Interviewer: One residue gives this target site its character: a histidine, set in helices among leucines, a tyrosine and basic side chains. The target is a bacterial Fic family protein, and the stretch shown may be just one of its domains.
Target sequence: MILLKVCKGEMSRQELMKKLKLKGRDNFNRLYLKPALKNQYLERTIADKPNSRLQKYRLTHLGKSLISYNHLRRSCSKRGELV
The binder is a nanobody, numbered sequentially along its chain.
Starting design: QVQLQESGGGLVAAGGSLRLSCAASGNNIVLLYSGWYRQAPGKERELVASIIRDGDTHYADSVKGRFTISRDNAKNTVYLAMASLKPEDTAVYYCAALIFRRGPGGSYSSPPKMYWGQGTQVTVSS

A model of the two together, with the target as the first chain:
């Protein structure tokens, strides 16, 4: 979820890692990037060359929907824990 | 308890039109994402069109200009209008939606979850 919140427009792996203050590429790929791609919350901008050094990532409609859900949930909590 | 019910598939001649419907049922549901997917024999399921809460739509390149996704919020129903159909559009079409339920007092009773319809066959003859 944190990865989706920092993704603004199209961002490279390095830009995403910088926003998350992460330095380990392998851990970032395994714990953040691969799950987001597998669940189709993020997508590659260059689909036919997955290992391109020009590769960037952007939110899918599913990814955007999860961010929208988190915003709705926080609004309900702020209105006096409208359970 | 949440269910998606698809309708509108069938056999149609090339160049023809068809309209698929997907009705979501359940108490206090909120649809965050709705999408139409299709799967032809021997191929992977692919996203055809999707619409999100703010009304933004997305289409696969193969259907742009021919297919239109829309929704009726009062009925919790999503539509796929298909025009200028080609034999290559032959597939089982699935409705999918990302849904959560509002709980009493504004809390939610469950996290958002992806639901799928049973699929409806669309066959486009030459």
């Amino acid at each position: 979820m944190i990865l989706l919140k920092v993704c603004k427009g199209e961002m490279s792996r390095q830009e995403l890692m910088k926003k998350l203050k992460l330095k380990g590429r392998d851990n970032f790929n395994r714990l953040y990037l691969k799950p987001a791609l597998k669940n189709q919350y993020l997508e590659r901008t260059i689909a036919d060359k997955p290992n391109s050094r020009l590769q960037k990532y952007r939110l899918t409609h599913l990814g955007k929907s999860l961010i929208s859900y988190n915003h709705l949930r926080r609004s309900c909590s702020k209105r006096g824990e409208l359970v | 308890q949440v269910q998606l019910q698809e309708s509108g598939g069938g056999l149609v001649a090339a160049g023809g039109s068809l309209r698929l419907s997907c009705a979501a049922s359940g108490n206090n549901i909120v649809l965050l994402y709705s999408g139409w997917y299709r799967q032809a024999p021997g191929k992977e399921r692919e996203l055809v069109a999707s619409i999100i809460r703010d009304g933004d739509t997305h289409y696969a390149d193969s259907v742009k200009g021919r297919f239109t996704i829309s929704r009726d919020n009062a009925k919790n129903t999503v539509y796929l209008a298909m025009a200028s159909l080609k034999p290559e559009d032959t597939a089982v079409y699935y409705c999918a939606a990302l849904i959560f339920r509002r709980g009493p007092g504004g809390s939610y009773s469950s996290p958002p979850k992806m639901y799928w319809g049973q699929g409806t066959q669309v066959t486009v003859s030459s």
How does it meet that histidine?

Designer: In the model, the histidine is His61, and the binder's second loop (CDR2) surrounds it. Ser50 and Asp56 hydrogen-bond to it, while Ile52 and His58 lie against it. From CDR1, Tyr33 covers the target's His61 and Leu62, and Leu32 rests on Tyr69 while its backbone hydrogen-bonds to Ser65. CDR3 supplies Leu98 against Leu62 and Leu66, Phe100 against Tyr69 and Leu72, Tyr108 against Tyr69 and Arg73, and Pro112 against Tyr69. All of these structures, and every effect on binding we discuss, are computed predictions; nothing here has been measured.

Interviewer: That is the first parent. The opening step makes two edits, threonine 57 to leucine in CDR2 and glycine 105 to leucine in CDR3. What happens?

Designer: The pair is expected to make little difference, so the parent stays. Residue 57 only grazes the target's His61 before and after, and residue 105 only grazes Glu81. The added nonpolar bulk probably finds too little target surface to matter.

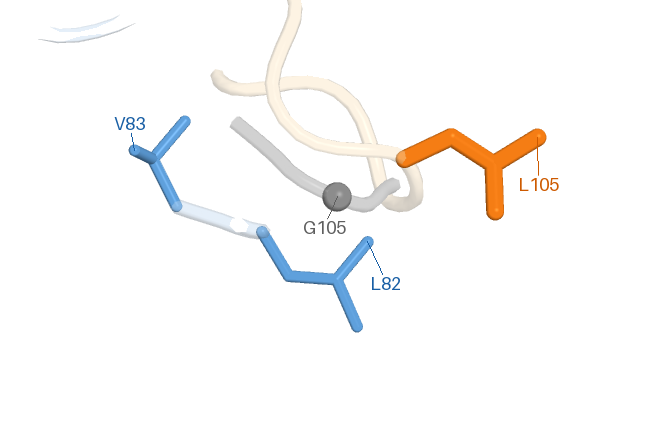
Glycine 105 to leucine near the target's Leu82 and Val83, with the old residue in gray, the new one in orange and the target in blue. Here and below, any dashes link polar atoms that lie close in one sampled model; the text goes by what most predictions agree on, which may be fewer bonds.

Interviewer: The next step stays in CDR2, with arginine 53 to serine and aspartate 56 to asparagine.

Designer: Together these are expected to hurt, and the parent is kept. Arg53 lies along the target's Leu72, and the shorter serine reaches nothing steadily. Asp56 hydrogen-bonds to His61, whereas asparagine merely brushes it. Losing the negative charge may weaken that bond, but the step can't divide the blame between the two edits.

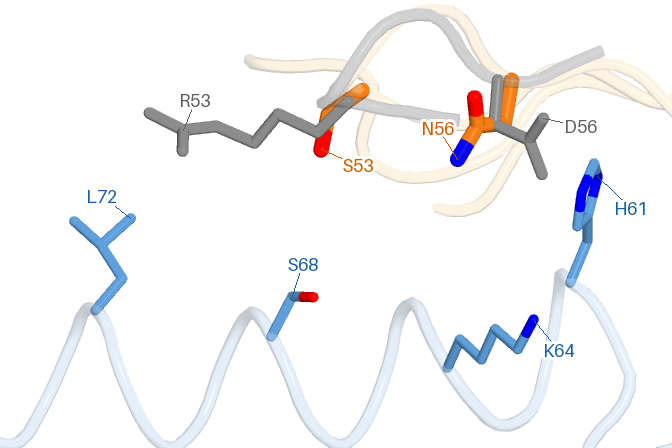
Arginine 53 to serine and aspartate 56 to asparagine, shown with the target's His61, Lys64, Ser68 and Leu72.

Interviewer: Now serine 50 to asparagine in CDR2, alongside glycine 106 to glutamine in CDR3.

Designer: This step is expected to hurt too, so nothing carries forward. In the parent, Ser50 hydrogen-bonds to the target's His61 and Gly106 lightly touches Cys76. The model doesn't settle on a reliable placement for the variant, so there are no new contacts to compare. Both replacements are bulkier, and crowding is one possible cause.

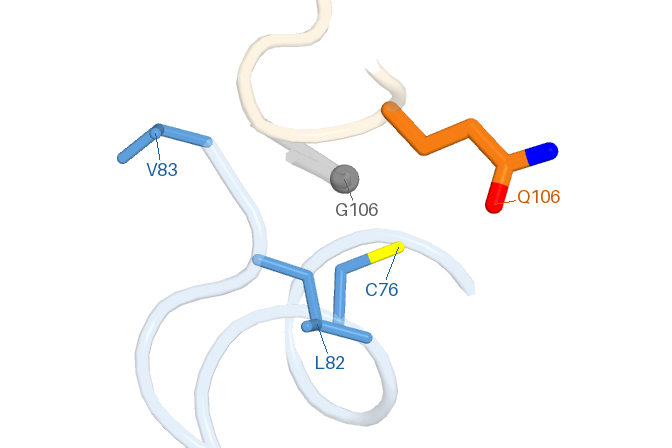
Glycine 106 to glutamine, laid onto the earlier design's pose near the target's Cys76, Leu82 and Val83.

Interviewer: Serine 50 to asparagine comes up again, this time with leucine 98 to tyrosine in CDR3.

Designer: That combination is expected to hurt badly, and the parent stands. Leu98 sits against the target's Leu62 and Leu66, a nonpolar patch. Tyrosine is larger and carries a polar hydroxyl, which may suit that patch poorly. Again no dependable pose emerges, and asparagine 50 may share the blame.

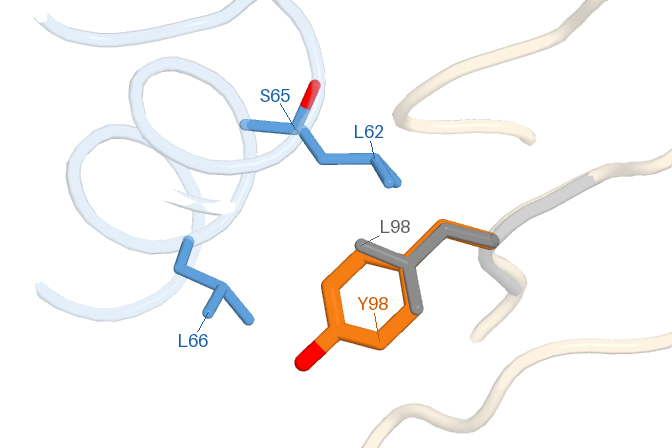
Leucine 98 to tyrosine, laid onto the earlier design's pose beside the target's Leu62, Ser65 and Leu66.

Interviewer: What about two conservative CDR2 edits, isoleucine 51 to leucine and isoleucine 52 to valine?

Designer: Despite looking mild, they are expected to hurt badly; the parent is unchanged. Ile52 packs against the target's His61, and Ile51 only skims it. All four side chains are nonpolar, and the variant's pose is too uncertain to read, so the contacts don't explain so large a loss.

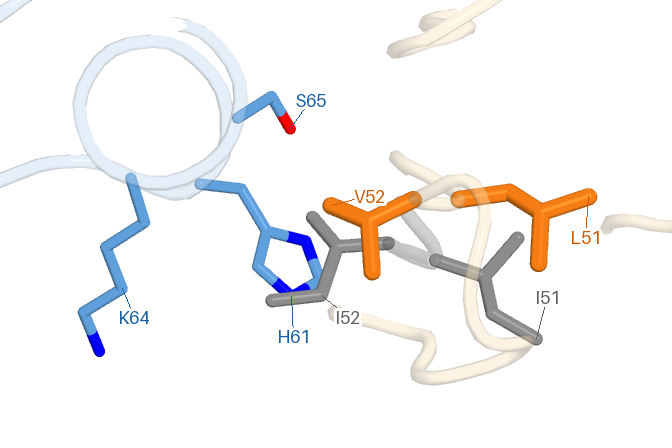
Isoleucine 51 to leucine and isoleucine 52 to valine, with the target's His61, Lys64 and Ser65.

Interviewer: The following step puts methionine at two CDR3 positions: glycine 103 to methionine and serine 107 to methionine.

Designer: No real change is expected, and the parent remains. Position 103 has no lasting target contact either way. Ser107 grazes the target's Leu82, and methionine loses even that. The neighboring Tyr108 also gives up its contact with Arg73, apparently at little cost.

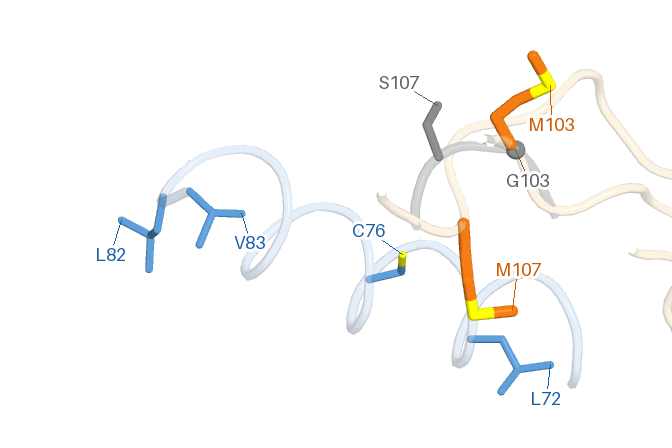
Glycine 103 to methionine and serine 107 to methionine, near the target's Leu72, Cys76, Leu82 and Val83.

Interviewer: Then leucine 98 to isoleucine and tyrosine 108 to isoleucine, both in CDR3.

Designer: The prediction is roughly a tie, so the edits are not kept. Isoleucine 98 only skims the target's Leu62, and isoleucine 108 keeps Tyr69 but lets go of Arg73. The whole pose shifts: the binder's Met114 leaves Leu62, while Asp56 gains a salt bridge with Lys64. That opposite-charge pairing may offset the lost packing.

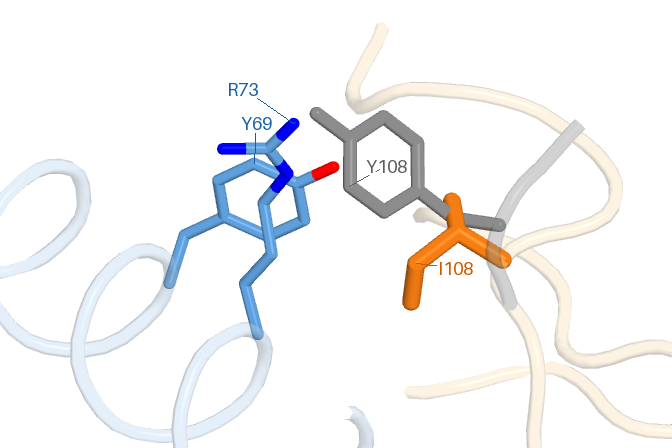
Tyrosine 108 to isoleucine, with the target's Tyr69 and Arg73.

Interviewer: Position 52 returns, going larger: isoleucine 52 to phenylalanine, paired with glycine 105 to methionine.

Designer: It is expected to hurt badly, and the parent holds. Ile52 lies against the target's His61, while Gly105 just touches Glu81. The model can't place the variant with confidence. Phenylalanine may be too big for the space isoleucine fills, though methionine 105 changed at the same time.

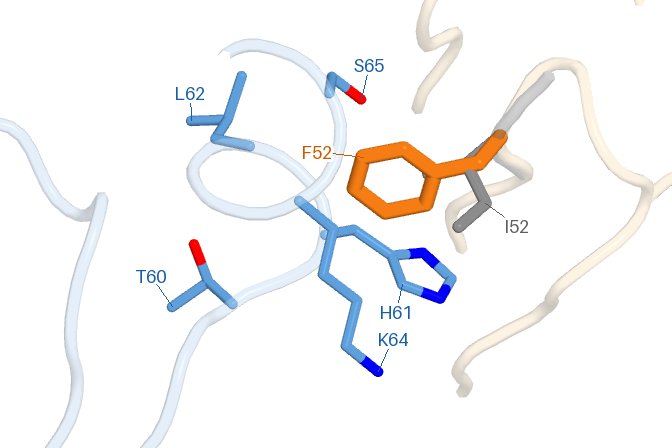
Isoleucine 52 to phenylalanine, laid onto the earlier design's pose by the target's Thr60, His61, Leu62, Lys64 and Ser65.

Interviewer: Leucine 98 to tyrosine is back as well, now with glycine 106 to serine.

Designer: A severe loss is predicted here: the step is expected to hurt badly, and the parent stays. Leu98 gives up a nonpolar seat on the target's Leu62 and Leu66, and Gly106 had only a light touch on Cys76. No trustworthy pose replaces them. Tyrosine 98 has now appeared in two poor steps with different partners, which raises suspicion without isolating it.

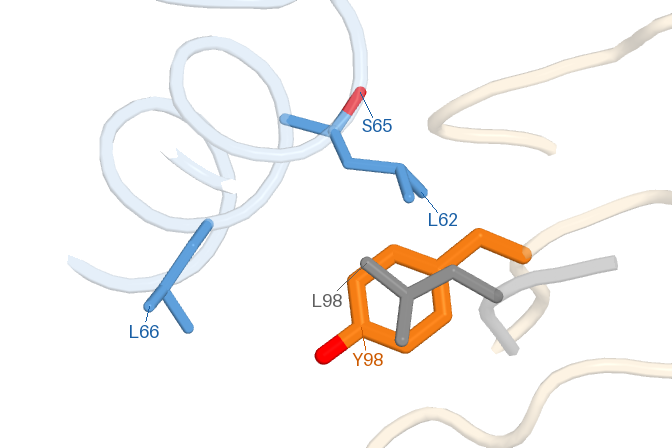
Leucine 98 to tyrosine, with the target's Leu62, Ser65 and Leu66.

Interviewer: Next come leucine 32 to arginine in CDR1 and serine 110 to aspartate in CDR3.

Designer: These are expected to hurt badly, so neither is adopted. Leu32 packs on the target's Tyr69, and its backbone hydrogen-bonds to Ser65; Ser110 only brushes Tyr69. The variant has no clear pose. A charged arginine is probably a poor substitute for a nonpolar side chain on Tyr69, though aspartate 110 may contribute.

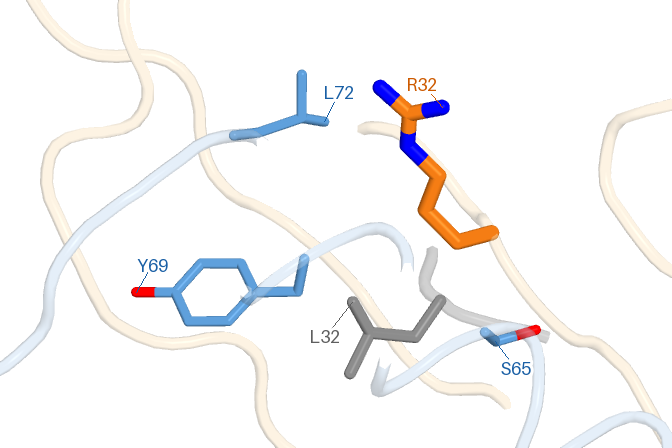
Leucine 32 to arginine, with the target's Ser65, Tyr69 and Leu72.

Interviewer: And isoleucine 51 to threonine with leucine 98 to methionine?

Designer: Little or no change is expected, and the parent continues. Threonine 51 grazes the target's His61 just as isoleucine did. Methionine 98 trades Leu62 and Leu66 for Ser65. It is still a mostly nonpolar, flexible side chain, which may be why the swap is tolerated.

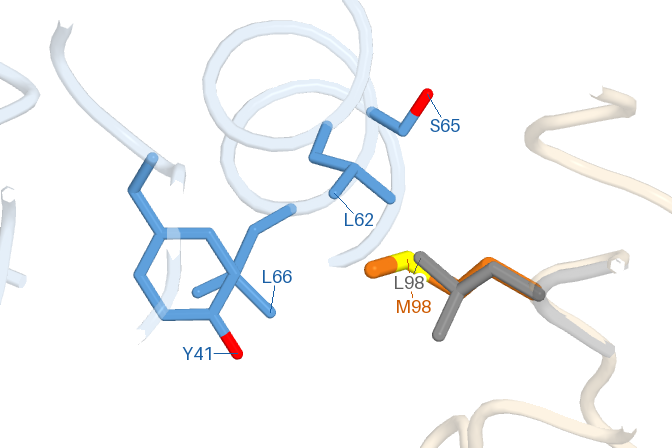
Leucine 98 to methionine, with the target's Tyr41, Leu62, Ser65 and Leu66.

Interviewer: Another try at position 32: leucine 32 to asparagine, together with arginine 102 to phenylalanine in CDR3.

Designer: The step is expected to hurt, and the parent survives. Asparagine's side chain hydrogen-bonds to the backbone of the target's Ser65, but the packing on Tyr69 is gone. Arg102 loses only a faint touch on Cys76, and the binder's Ile52 gains contact with Ser65. A polar side chain probably can't replace leucine's nonpolar cover on Tyr69.

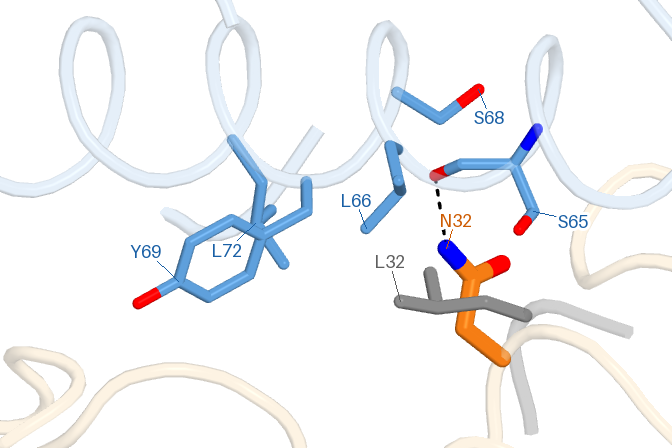
Leucine 32 to asparagine, with the target's Ser65, Leu66, Ser68, Tyr69 and Leu72.

Interviewer: Staying in CDR1, the next step has leucine 31 to isoleucine and tyrosine 33 to phenylalanine.

Designer: This pair is expected to help, and both edits enter the new parent. The contacts hardly say why. Residue 31 has no steady target contact in either form, phenylalanine 33 covers His61 and Leu62 as tyrosine did, and the binder's Leu98 even loses Leu66. Phenylalanine is less polar, which may suit Leu62 better.

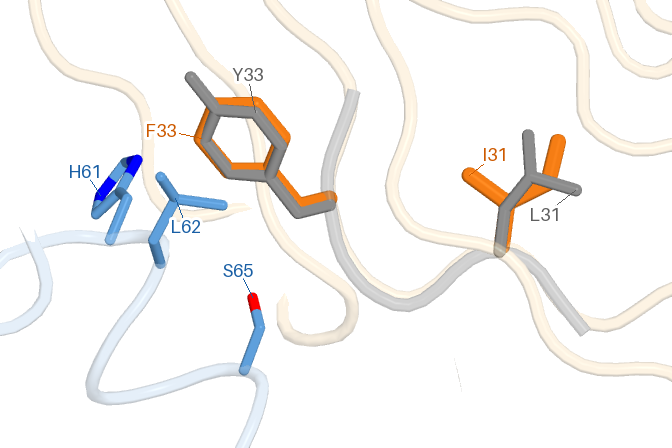
Leucine 31 to isoleucine and tyrosine 33 to phenylalanine, with the target's His61, Leu62 and Ser65.

Interviewer: From that parent, CDR3 gets tyrosine 108 to serine and proline 112 to isoleucine.

Designer: They are expected to help, so the parent now carries both. Tyr108 had packed on the target's Arg73 and hydrogen-bonded to its backbone; serine reaches nothing steadily. Isoleucine 112 still packs on Tyr69 and adds a backbone hydrogen bond to it, while the binder's Leu32 picks up Ser68. Those gains may outweigh the loss at 108.

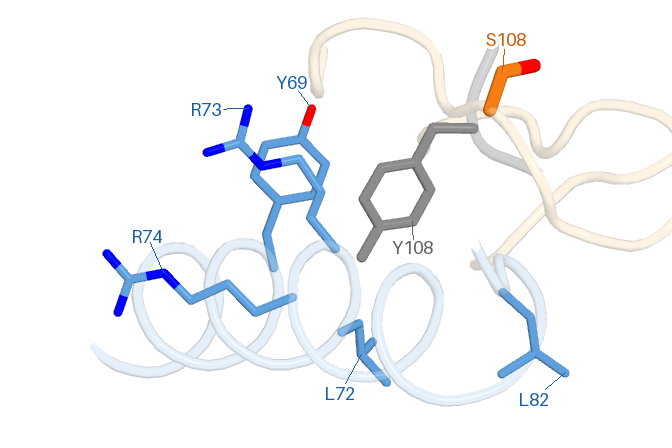
Tyrosine 108 to serine, with the target's Tyr69, Leu72, Arg73, Arg74 and Leu82.

Interviewer: The step after that edits histidine 58 to tryptophan in CDR2 and serine 109 to leucine in CDR3.

Designer: It is expected to help, and both edits are carried forward. Tryptophan 58 stays against the target's His61 with a larger aromatic surface. Ser109 had only grazed Arg73, whereas leucine packs on Tyr69, Leu72 and Arg73. The binder's Leu32 loses Ser68 again. The added nonpolar contact is a likely reason, but the edits were not separated.

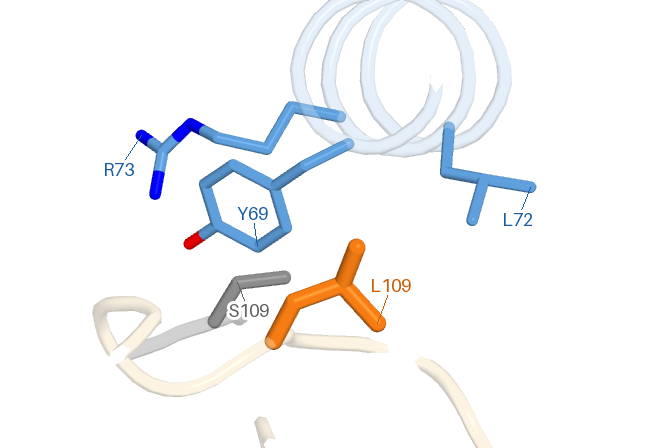
Serine 109 to leucine, with the target's Tyr69, Leu72 and Arg73.

Interviewer: On this parent, how do threonine 57 to serine and phenylalanine 100 to glutamine fare?

Designer: They are expected to hurt badly, and the parent is retained. Phe100 packs on the target's Tyr69 and Leu72, while Thr57 only skims His61. No reliable pose is found for the variant. Putting polar glutamine where an aromatic ring met nonpolar surface is the likelier problem, though that remains an inference.

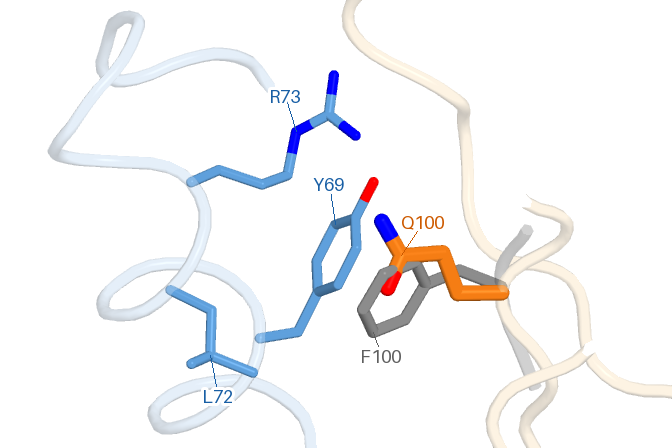
Phenylalanine 100 to glutamine, with the target's Tyr69, Leu72 and Arg73.

Interviewer: And leucine 109 to asparagine with serine 110 to phenylalanine?

Designer: That step is expected to hurt, so the parent keeps Leu109 and Ser110. Asparagine only brushes Arg73, losing leucine's packing on the target's Tyr69 and Leu72. Ser110's backbone hydrogen bond to Tyr69 also disappears, leaving phenylalanine with a glancing touch. Either loss could matter.

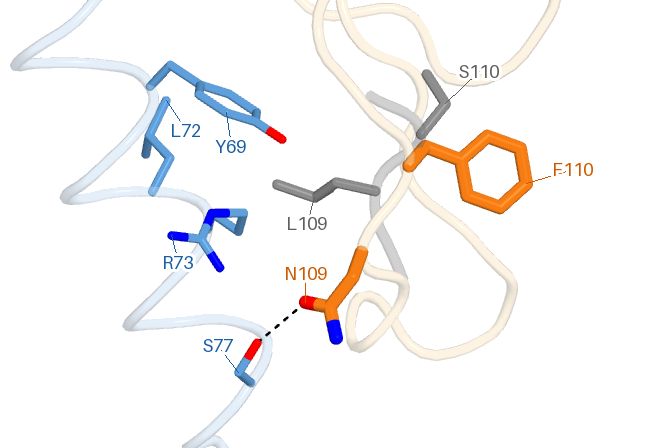
Leucine 109 to asparagine and serine 110 to phenylalanine, with the target's Tyr69, Leu72, Arg73 and Ser77.

Interviewer: So which design ends up as the best?

Designer: The parent from the step that brought in tryptophan 58 and leucine 109. It also carries isoleucine 31, phenylalanine 33, serine 108 and isoleucine 112. Taken together, the changes are expected to help greatly relative to the start, though confidence in the modelled interface is only moderate.
Final design: QVQLQESGGGLVAAGGSLRLSCAASGNNIVILFSGWYRQAPGKERELVASIIRDGDTWYADSVKGRFTISRDNAKNTVYLAMASLKPEDTAVYYCAALIFRRGPGGSSLSPIKMYWGQGTQVTVSS

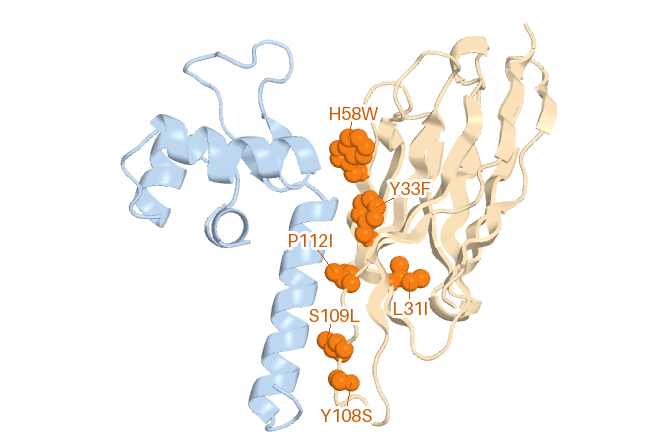
The whole final complex, with the target in pale blue, the binder in pale orange and the side chains that differ from the start as orange spheres.

Interviewer: What, then, does this target want from a binder?

Designer: The predictions favor a polar grip on His61 ringed by nonpolar cover. Ser50 and Asp56 supply the hydrogen bonds, and edits at either place came only in harmful steps. Around them, Ile52 looks exacting, since steps with a smaller or a larger side chain both failed badly. An aromatic residue at 33 and at 58 suits His61, with phenylalanine and tryptophan the favored choices, each from a paired step.

Interviewer: And along the rest of the helices?

Designer: Tyr69 and Leu72 favor nonpolar partners: Leu32, Phe100, Leu109 and Isoleucine 112 in the binder. Polar or charged replacements at 32, 100 and 109 all came in harmful steps. Position 98, facing Leu62, tolerates leucine, isoleucine or methionine, but tyrosine is best avoided. Ser110 is worth leaving alone, because its backbone bonds to Tyr69 and both replacements came in harmful steps. Position 108 is freer, as losing tyrosine there is not predicted to be costly. Bulk at the edge, at 57, 103, 105 or 107, promises little. Most edits came in pairs, so these are leanings to test one at a time, not settled rules.